# Recognizing a cupin's strands and loops with a nanobody

A binder for this site on a cupin domain-containing protein from Acidobacteriota faces a mixed chemical problem. Exposed leucines, valines and prolines offer nonpolar surface, but they lie among charged side chains and backbone groups that are costly to bury without a partner.

Target sequence: MNLYNWTEIPEEQLNPMISRQMIHTETMTVARLRLRKGALVPLHNHINEQISMVERGKLRFVIAGEERIVTGGQIVAIPANAPHLVEALEESLATDLFSPIREDWIRGDDAYLRAPVNLP

Starting nanobody: QVQLQESGGGLVAAGGSLRLSCAASGNTFSIIVVGWYRQAPGKERELVASIYRSGTTNYADSVKGRFTISRDNAKNTVYLAMASLKPEDTAVYYCAAYVRTGDGDDLEKSRITDYWGQGTQVTVSS

The predicted pose of the binder on its target:
Amino acid sequence: MNLYNWTEIPEEQLNPMISRQMIHTETMTVARLRLRKGALVPLHNHINEQISMVERGKLRFVIAGEERIVTGGQIVAIPANAPHLVEALEESLATDLFSPIREDWIRGDDAYLRAPVNLP
Amino acid sequence: QVQLQESGGGLVAAGGSLRLSCAASGNTFSIIVVGWYRQAPGKERELVASIYRSGTTNYADSVKGRFTISRDNAKNTVYLAMASLKPEDTAVYYCAAYVRTGDGDDLEKSRITDYWGQGTQVTVSS
């Protein structure tokens, strides 16, 4: 029951540039995100504290107005309720941890990830 | 460089409405998203609403259905229409523009920099 294999977890294409796999436990959500170069997670916030672990690629994180470039092997902590956006500078794979559980994702309240965002 | 100027704040009774304006000048075509933030005394600044260059919008749960963010590209102005105001909406409201700078053709040579307005006070009386 408590062993998961990413190859068995459904991968959901949120928009043409971003896909998500997710696992929910009692208190945490674990997500795997694949981002094509140029993908944008739009500016948003959520009640969940977040850890983003970049496994490969290069992601620009803008958190509370501060920009950081994060590459493979690096970990970013995003405080609860902190506004943030993420842009993929290269094709990237990241594992995100959230606490508490992403109840909004469970109920399907994730439209902000599905709407296309045009960049200049 | 981008400069932002907020206006439209003031005192309003509970249940009332206000419309805030955020006028942008300078290199405005490089703006990728504008966010409205608010900060009440003793609280952290929170994102209230955002609007992308594409017109896509996002709202904090606390304001959904009551606030509307919109844009007039001809005036380089973003608006926050606030309806059904509550005392807990009392805060200083700031607009922020997230701007791509550097070489726009090469994402790795570009940066995203934020510019902020001075803030405008909204006070909702009970």
């Amino acid at each position: 029951m408590n062993l998961y294999n990413w190859t068995e977890i459904p991968e959901e294409q949120l928009n043409p540039m971003i896909s998500r796999q997710m696992i929910h436990t009692e208190t945490m959500t674990v997500a795997r995100l694949r981002l094509r170069k140029g993908a944008l997670v739009p500016l948003h916030n959520h009640i969940n504290e977040q850890i983003s672990m970049v496994e490969r690629g290069k992601l620009r994180f803008v958190i509370a107005g501060e920009e950081r470039i994060v590459t493979g092997g690096q970990i970013v902590a995003i405080p609860a309720n902190a506004p943030h956006l993420v842009e993929a500078l290269e094709e990237s794979l990241a594992t995100d941890l959230f606490s508490p559980i992403r109840e909004d994702w469970i109920r399907g309240d994730d439209a902000y990830l599905r709407a296309p965002v045009n960049l200049p | 460089q981008v400069q932002l100027q907020e206006s439209g704040g003031g005192l309003v009774a509970a249940g009332g409405s206000l419309r805030l304006s955020c006028a942008a000048s300078g290199n405005t075509f490089s703006i990728i998203v504008v966010g409205w933030y608010r900060q009440a005394p003793g609280k952290e600044r929170e994102l209230v609403a955002s609007i992308y260059r594409s017109g896509t919008t996002n709202y904090a749960d606390s304001v959904k259905g009551r606030f509307t963010i919109s844009r007039d590209n001809a005036k380089n102005t973003v608006y926050l229409a606030m309806a059904s105001l509550k005392p807990e909406d009392t805060a200083v409201y700031y607009c922020a523009a997230y701007v791509r700078t550097g070489d726009g053709d090469d994402l790795e040579k570009s940066r995203i920099t934020d510019y902020w307005g001075q803030g405008t006070q909204v006070t909702v009386s009970s």

All structures and binding effects here are computed, not measured, and may be mistaken. Numbering is sequential along each chain, without an antibody scheme, and residues belong to the nanobody unless marked as the target's. Each mutant is built on the current lead, the best design up to that point.

## CDR2 and CDR3 across the site

The predicted effect of Y52→T on binding is strongly detrimental. In CDR2, Y52 lies against target L40, P42 and V117 and hydrogen-bonds to the backbone of target L43. The mutant yields no reliable complex, suggesting that the starting design depends on this ring's reach.

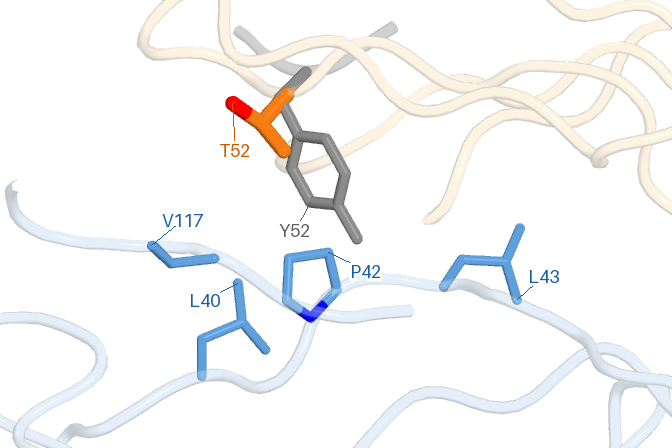
Y52→T beside target L40, P42, L43 and V117, with the old side chain gray, the new one orange and target residues blue. The close-ups each come from a single predicted structure, whose polar contacts are dashed; only those that persist from model to model count as bonds in the text.

R111→Y, in CDR3, underperforms the current lead in the prediction. The arginine forms a salt bridge with target E67, whereas tyrosine only grazes that residue and target R60. A new bridge from framework D61 to target R107 apparently does not compensate.

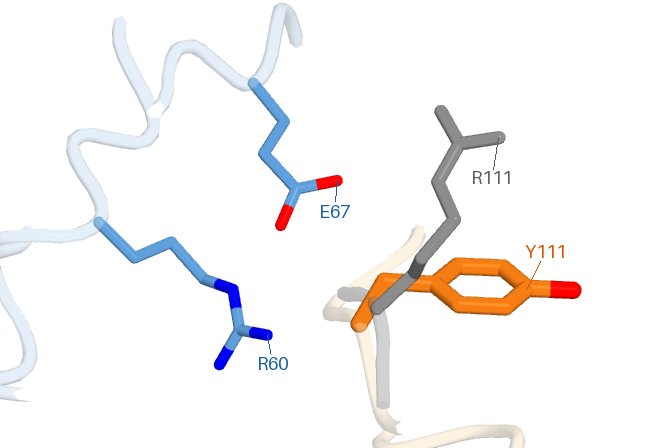
R111→Y near target R60 and E67.

I112→P is expected to bind far more loosely. I112 rests against target R60 and V62, and its backbone hydrogen-bonds to target E67. Proline lacks an amide hydrogen and constrains the chain, which may explain why no dependable model emerges.

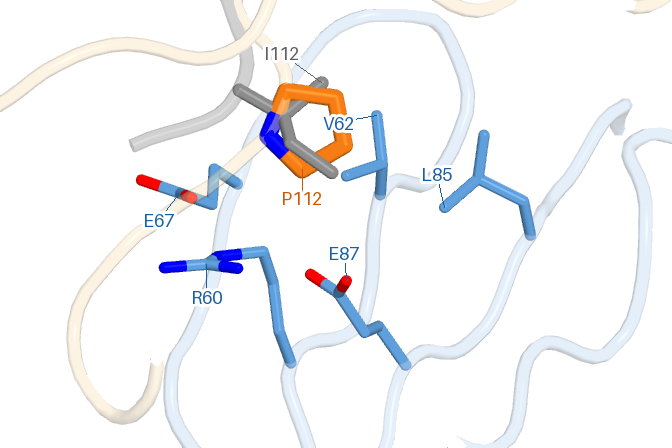
I112→P overlaid on the earlier pose, with target R60, V62 and E67.

Y52→I + R100→H + R111→I is computed to be much worse. It removes the CDR2 ring together with the arginines that pair with target E87 and E67. The complex cannot be placed with confidence, and the losses cannot be separated.

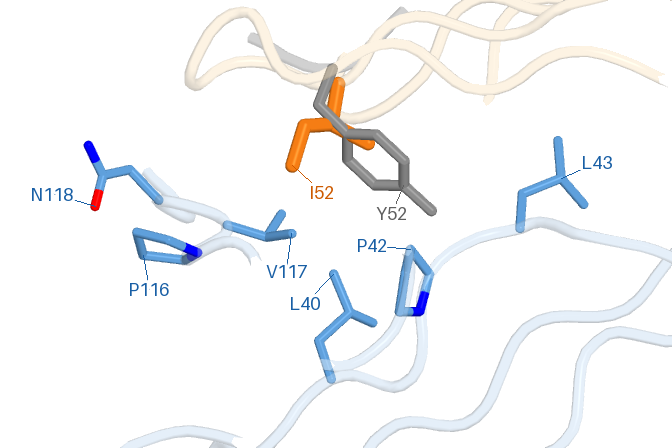
Y52→I overlaid on the earlier pose, with target L40, P42, L43 and V117.

The modelled effect of Y52→W + Y98→L + I112→V is severely unfavorable, again leaving the pose uncertain. Y98, in CDR3, normally covers target L43 and V62. Enlarging one side chain while trimming two others plausibly spoils the fit, although all remain hydrophobic.

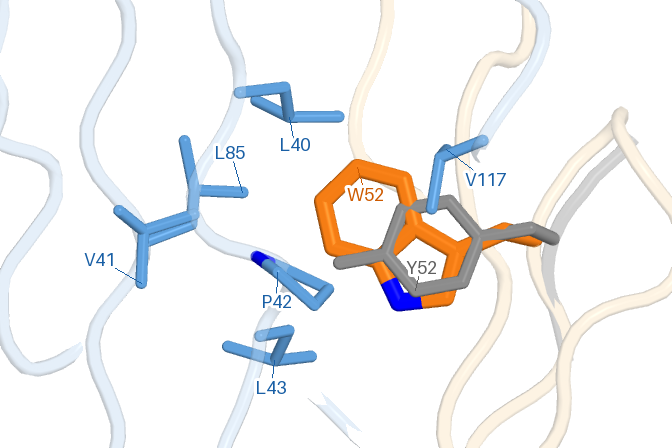
Y52→W overlaid on the earlier pose, with target L40, P42, L43 and V117.

S50→E + Y52→R + L107→K falls far below the current lead in predicted binding, with no trustworthy complex. Two charges arrive beside the nonpolar patch around target L43, where burial is probably costly. The third replaces a CDR3 residue whose backbone bonds to target R60. The starting design remains the lead.

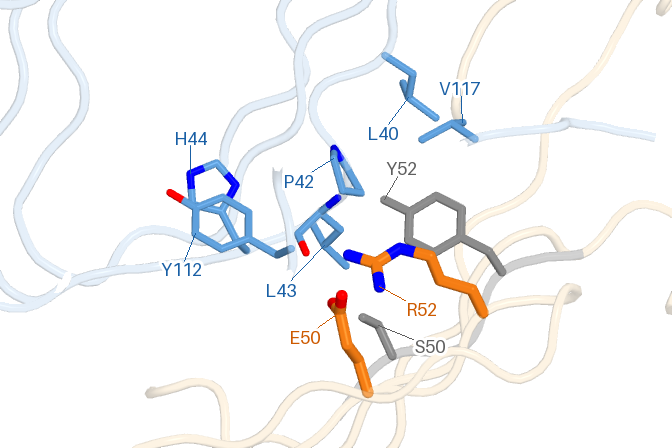
Y52→R and S50→E near target L40, P42, L43 and H44.

## The surface around target Y112 and the CDR3 flank

T56→N + N58→F + R111→Y is predicted to bind more tightly, and becomes the current lead. In CDR2, N58 only brushes the target, but F58 settles against target H44, N45 and Y112. N56 moves its position's hydrogen bond from the backbone of target P116 to that of Y112, and touches target A115 and V117. Since R111→Y alone is unfavorable, the gain probably comes from the CDR2 pair.

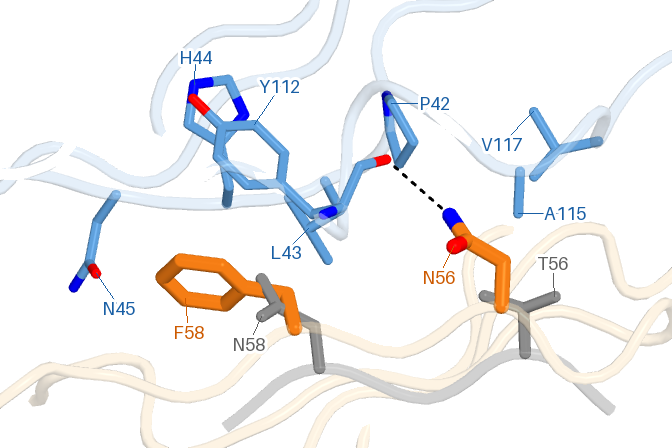
T56→N and N58→F with target H44, N45, Y112, A115 and V117.

S54→G + N56→F + E108→Y gives a worse prediction. G54 gives up a faint contact, and F56 meets target A115 and P116 but loses the bond to target Y112. Y108 trades a salt bridge with target K58 for hydrogen bonds to target L89 and E90, while I112 loses its backbone bond to target E67. The losses appear to outweigh the additions.

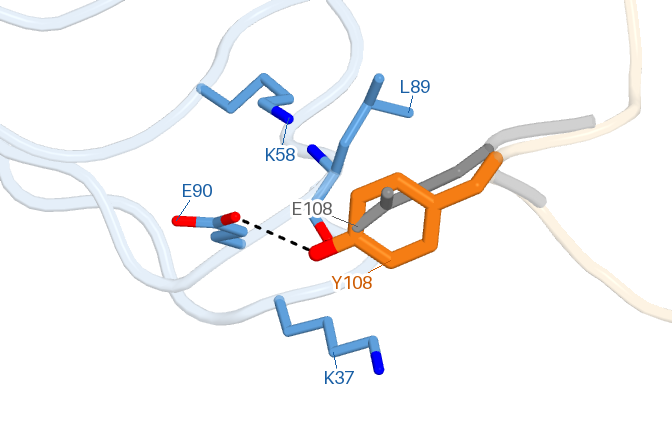
E108→Y beside target K58, L89 and E90.

The computed effect of T101→S + T113→I + D114→M is favorable, and all three CDR3 replacements are carried forward. Positions 101 and 113 make no persistent target contact before or after, and M114, like the aspartate, merely skims target G65. The contacts do not explain the gain.

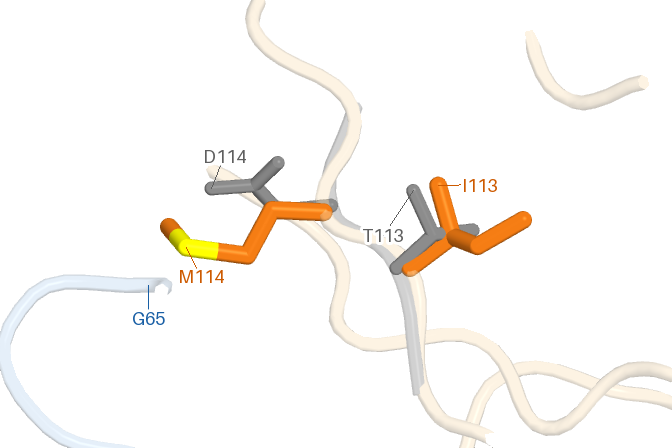
D114→M and T113→I near target G65.

F29→M + S110→D + I112→Y is predicted to trail the current lead badly, and gives no credible pose. F29, in CDR1, is marginal to the interface, but S110 hydrogen-bonds to target R60 and I112 fits against target R60 and V62. Aspartate might seem to suit an arginine, yet it or the bulky tyrosine may disturb this close backbone approach.

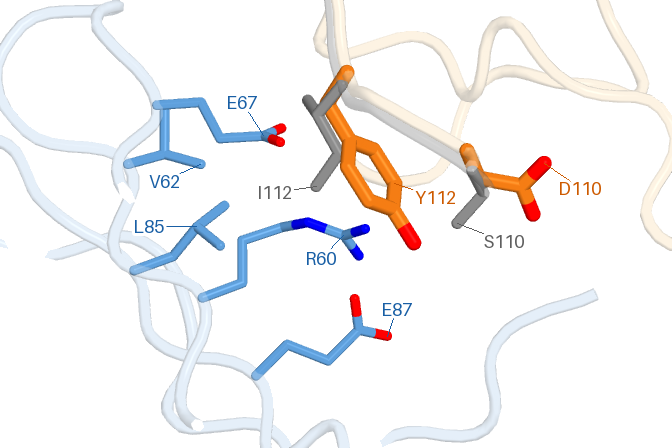
I112→Y and S110→D overlaid on the earlier pose, with target R60, V62 and E67.

F58→Q is expected to bind more loosely. Glutamine keeps contact with target Y112 but not H44 or N45. Although N56 gains a bond to target P116, L47 and S50 lose theirs to the backbone of target N45 and L43. The ring seems to help seat its neighbors.

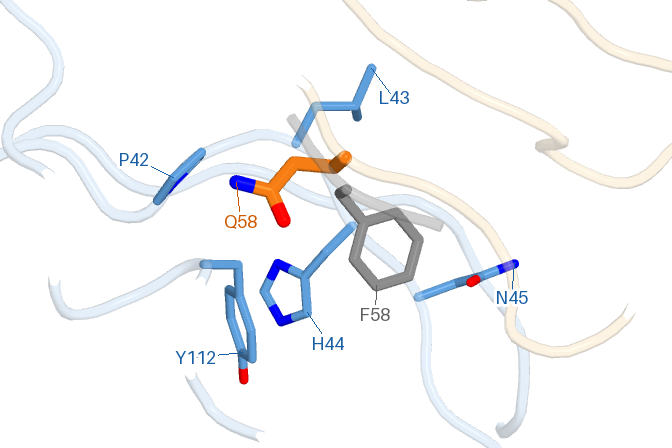
F58→Q with target L43, H44, N45 and Y112.

N56→S + Y98→F + E108→P comes out far worse in the model, with no settled complex. It shortens the side chain bonded to target Y112, strips the hydroxyl from the ring over target L43, V62 and L85, and removes the partner of target K58. Any of these could contribute.

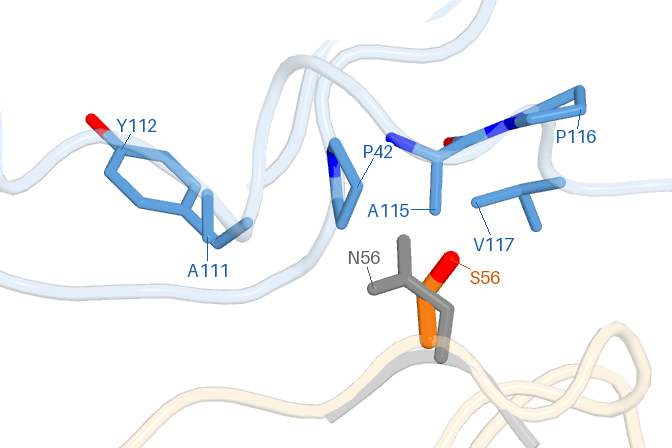
N56→S overlaid on the earlier pose, with target Y112, A115 and V117.

The predicted effect of N56→V + S110→Q + Y111→H is roughly neutral, so the lead stands. V56 lies against target A115 and V117 without the bond to target Y112. Q110 keeps only the backbone bond to target R60, while H111 gains a hydrogen bond to target E67. These changes may offset one another.

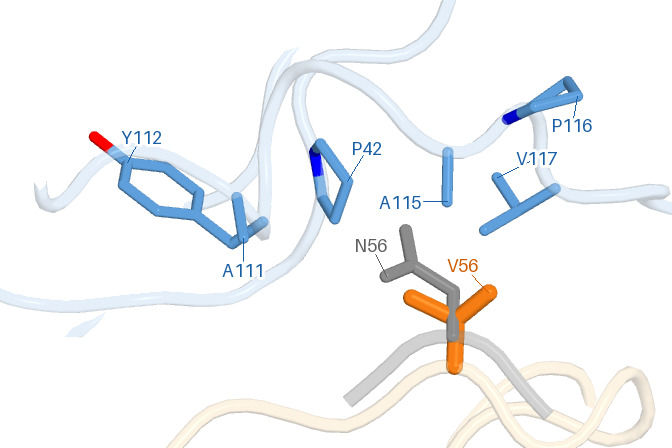
N56→V beside target Y112, A115 and V117.

## Around target L43 and the neighboring strands

F58→I + Y98→F + L107→I underperforms the current lead by a wide predicted margin. I58 touches target P42 and Y112 but leaves H44 and N45, and F98 no longer reaches target L85. I107 preserves the leucine's contacts with target R60, E87 and L89. V33 and S50 also withdraw from target L43, suggesting that this central patch loosens.

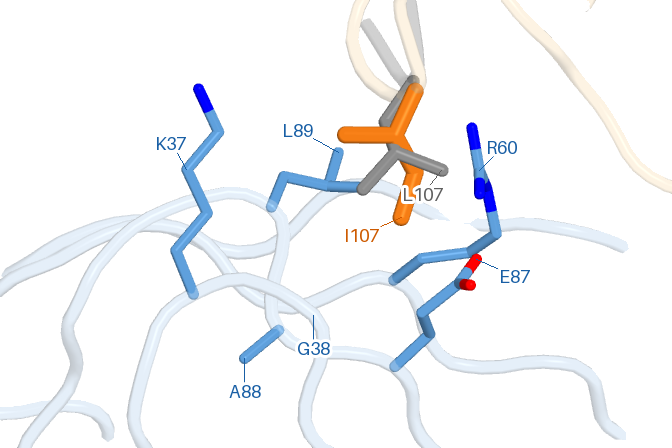
L107→I with target R60, E87 and L89.

F58→L + Y98→F + E108→V is likewise modelled as a far looser binder, with no convincing pose. The ring at 58 and the salt bridge to target K58 are both removed. Y98→F recurs in these poor combinations, which casts suspicion on losing the hydroxyl without isolating its role.

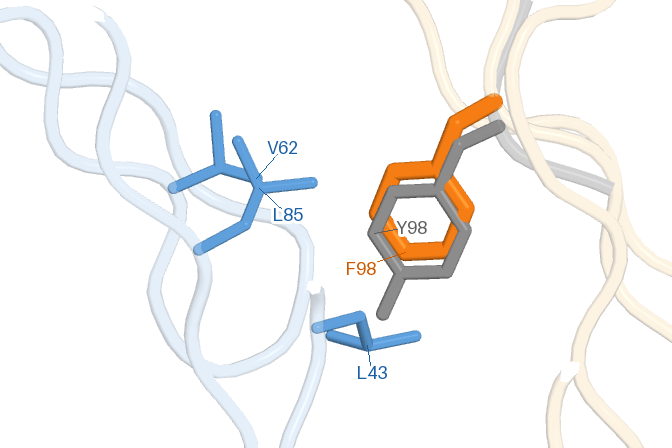
Y98→F near target L43, V62 and L85.

F58→T is computed to be worse. Threonine hydrogen-bonds to the backbone of target L43 and still touches target H44 and Y112, but loses N45. A new polar contact apparently cannot replace the broad face of phenylalanine.

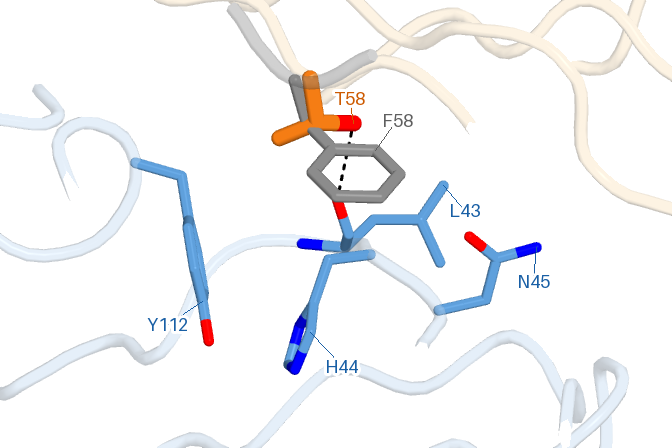
F58→T with target L43, H44, N45 and Y112.

The expected effect of L107→I + S110→T + M114→Y is strongly detrimental. I107 loses the backbone bond to target R60, and T110 keeps its backbone bond but loses the side-chain one. Y114 adds contact with target V62 and G65, while I32 and N56 leave target L119 and V117. Branching next to the backbone at 107 and 110 may hinder the approach to target R60.

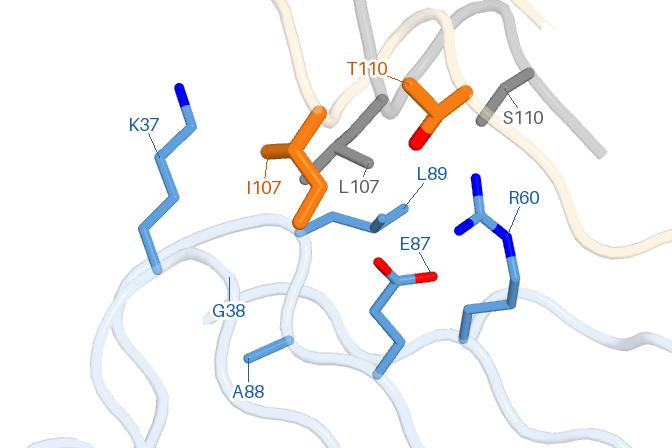
L107→I and S110→T with target R60, E87 and L89.

Y52→T, now made on the current lead, outperforms it in the prediction and is retained. Y52 spans target L40, P42, V117 and L119 and bonds to the backbone of target L43, whereas T52 touches only target P42. N56 gains packing against target Y112, though other contacts lapse, including the L47 bond to target N45. The contacts alone do not account for the reversal. One possibility is that N56 and F58 now anchor CDR2, making the large ring dispensable.

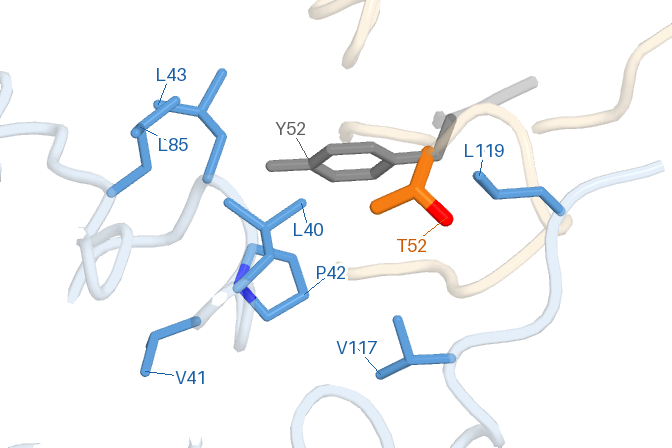
Y52→T with target L40, P42, L43, V117 and L119.

## The assembled interface

The best design carries Y52→T + T56→N + N58→F + T101→S + R111→Y + T113→I + D114→M. It has a confidently modelled interface and is predicted to bind far better than the start.

Final nanobody: QVQLQESGGGLVAAGGSLRLSCAASGNTFSIIVVGWYRQAPGKERELVASITRSGNTFYADSVKGRFTISRDNAKNTVYLAMASLKPEDTAVYYCAAYVRSGDGDDLEKSYIIMYWGQGTQVTVSS

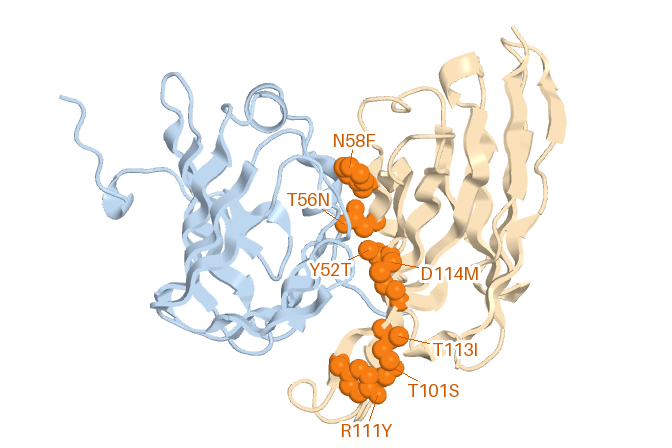
The final complex, with the target pale blue, the nanobody pale orange and side chains that differ from the start as orange spheres.

The predictions favor nonpolar cover for the target's L43, P83 and V62, supplied by V33, Y37, L47, Y98 and I112. Beside this patch they favor phenylalanine at 58, against target H44, N45 and Y112, over the polar replacements tested there. Asparagine at 56 suits the backbone of target Y112, although valine is tolerated in one combination. Position 52 depends on context: tyrosine is preferred in the starting design, and threonine in the remodelled one.

Along the target's strands, the favored designs keep L107 and S110 bonded to target R60, and the I112 backbone bonded to target E67. R100, E108 and framework K64 pair with target E87, K58 and D109, though these bridges are not tested singly.

The predictions argue against proline at 112 and, less directly, against charges beside target L43, branched replacements at 107 and 110, and loss of the Y98 hydroxyl. They also caution against judging a replacement by its added contacts alone, or assuming that its effect survives changes elsewhere in the binder.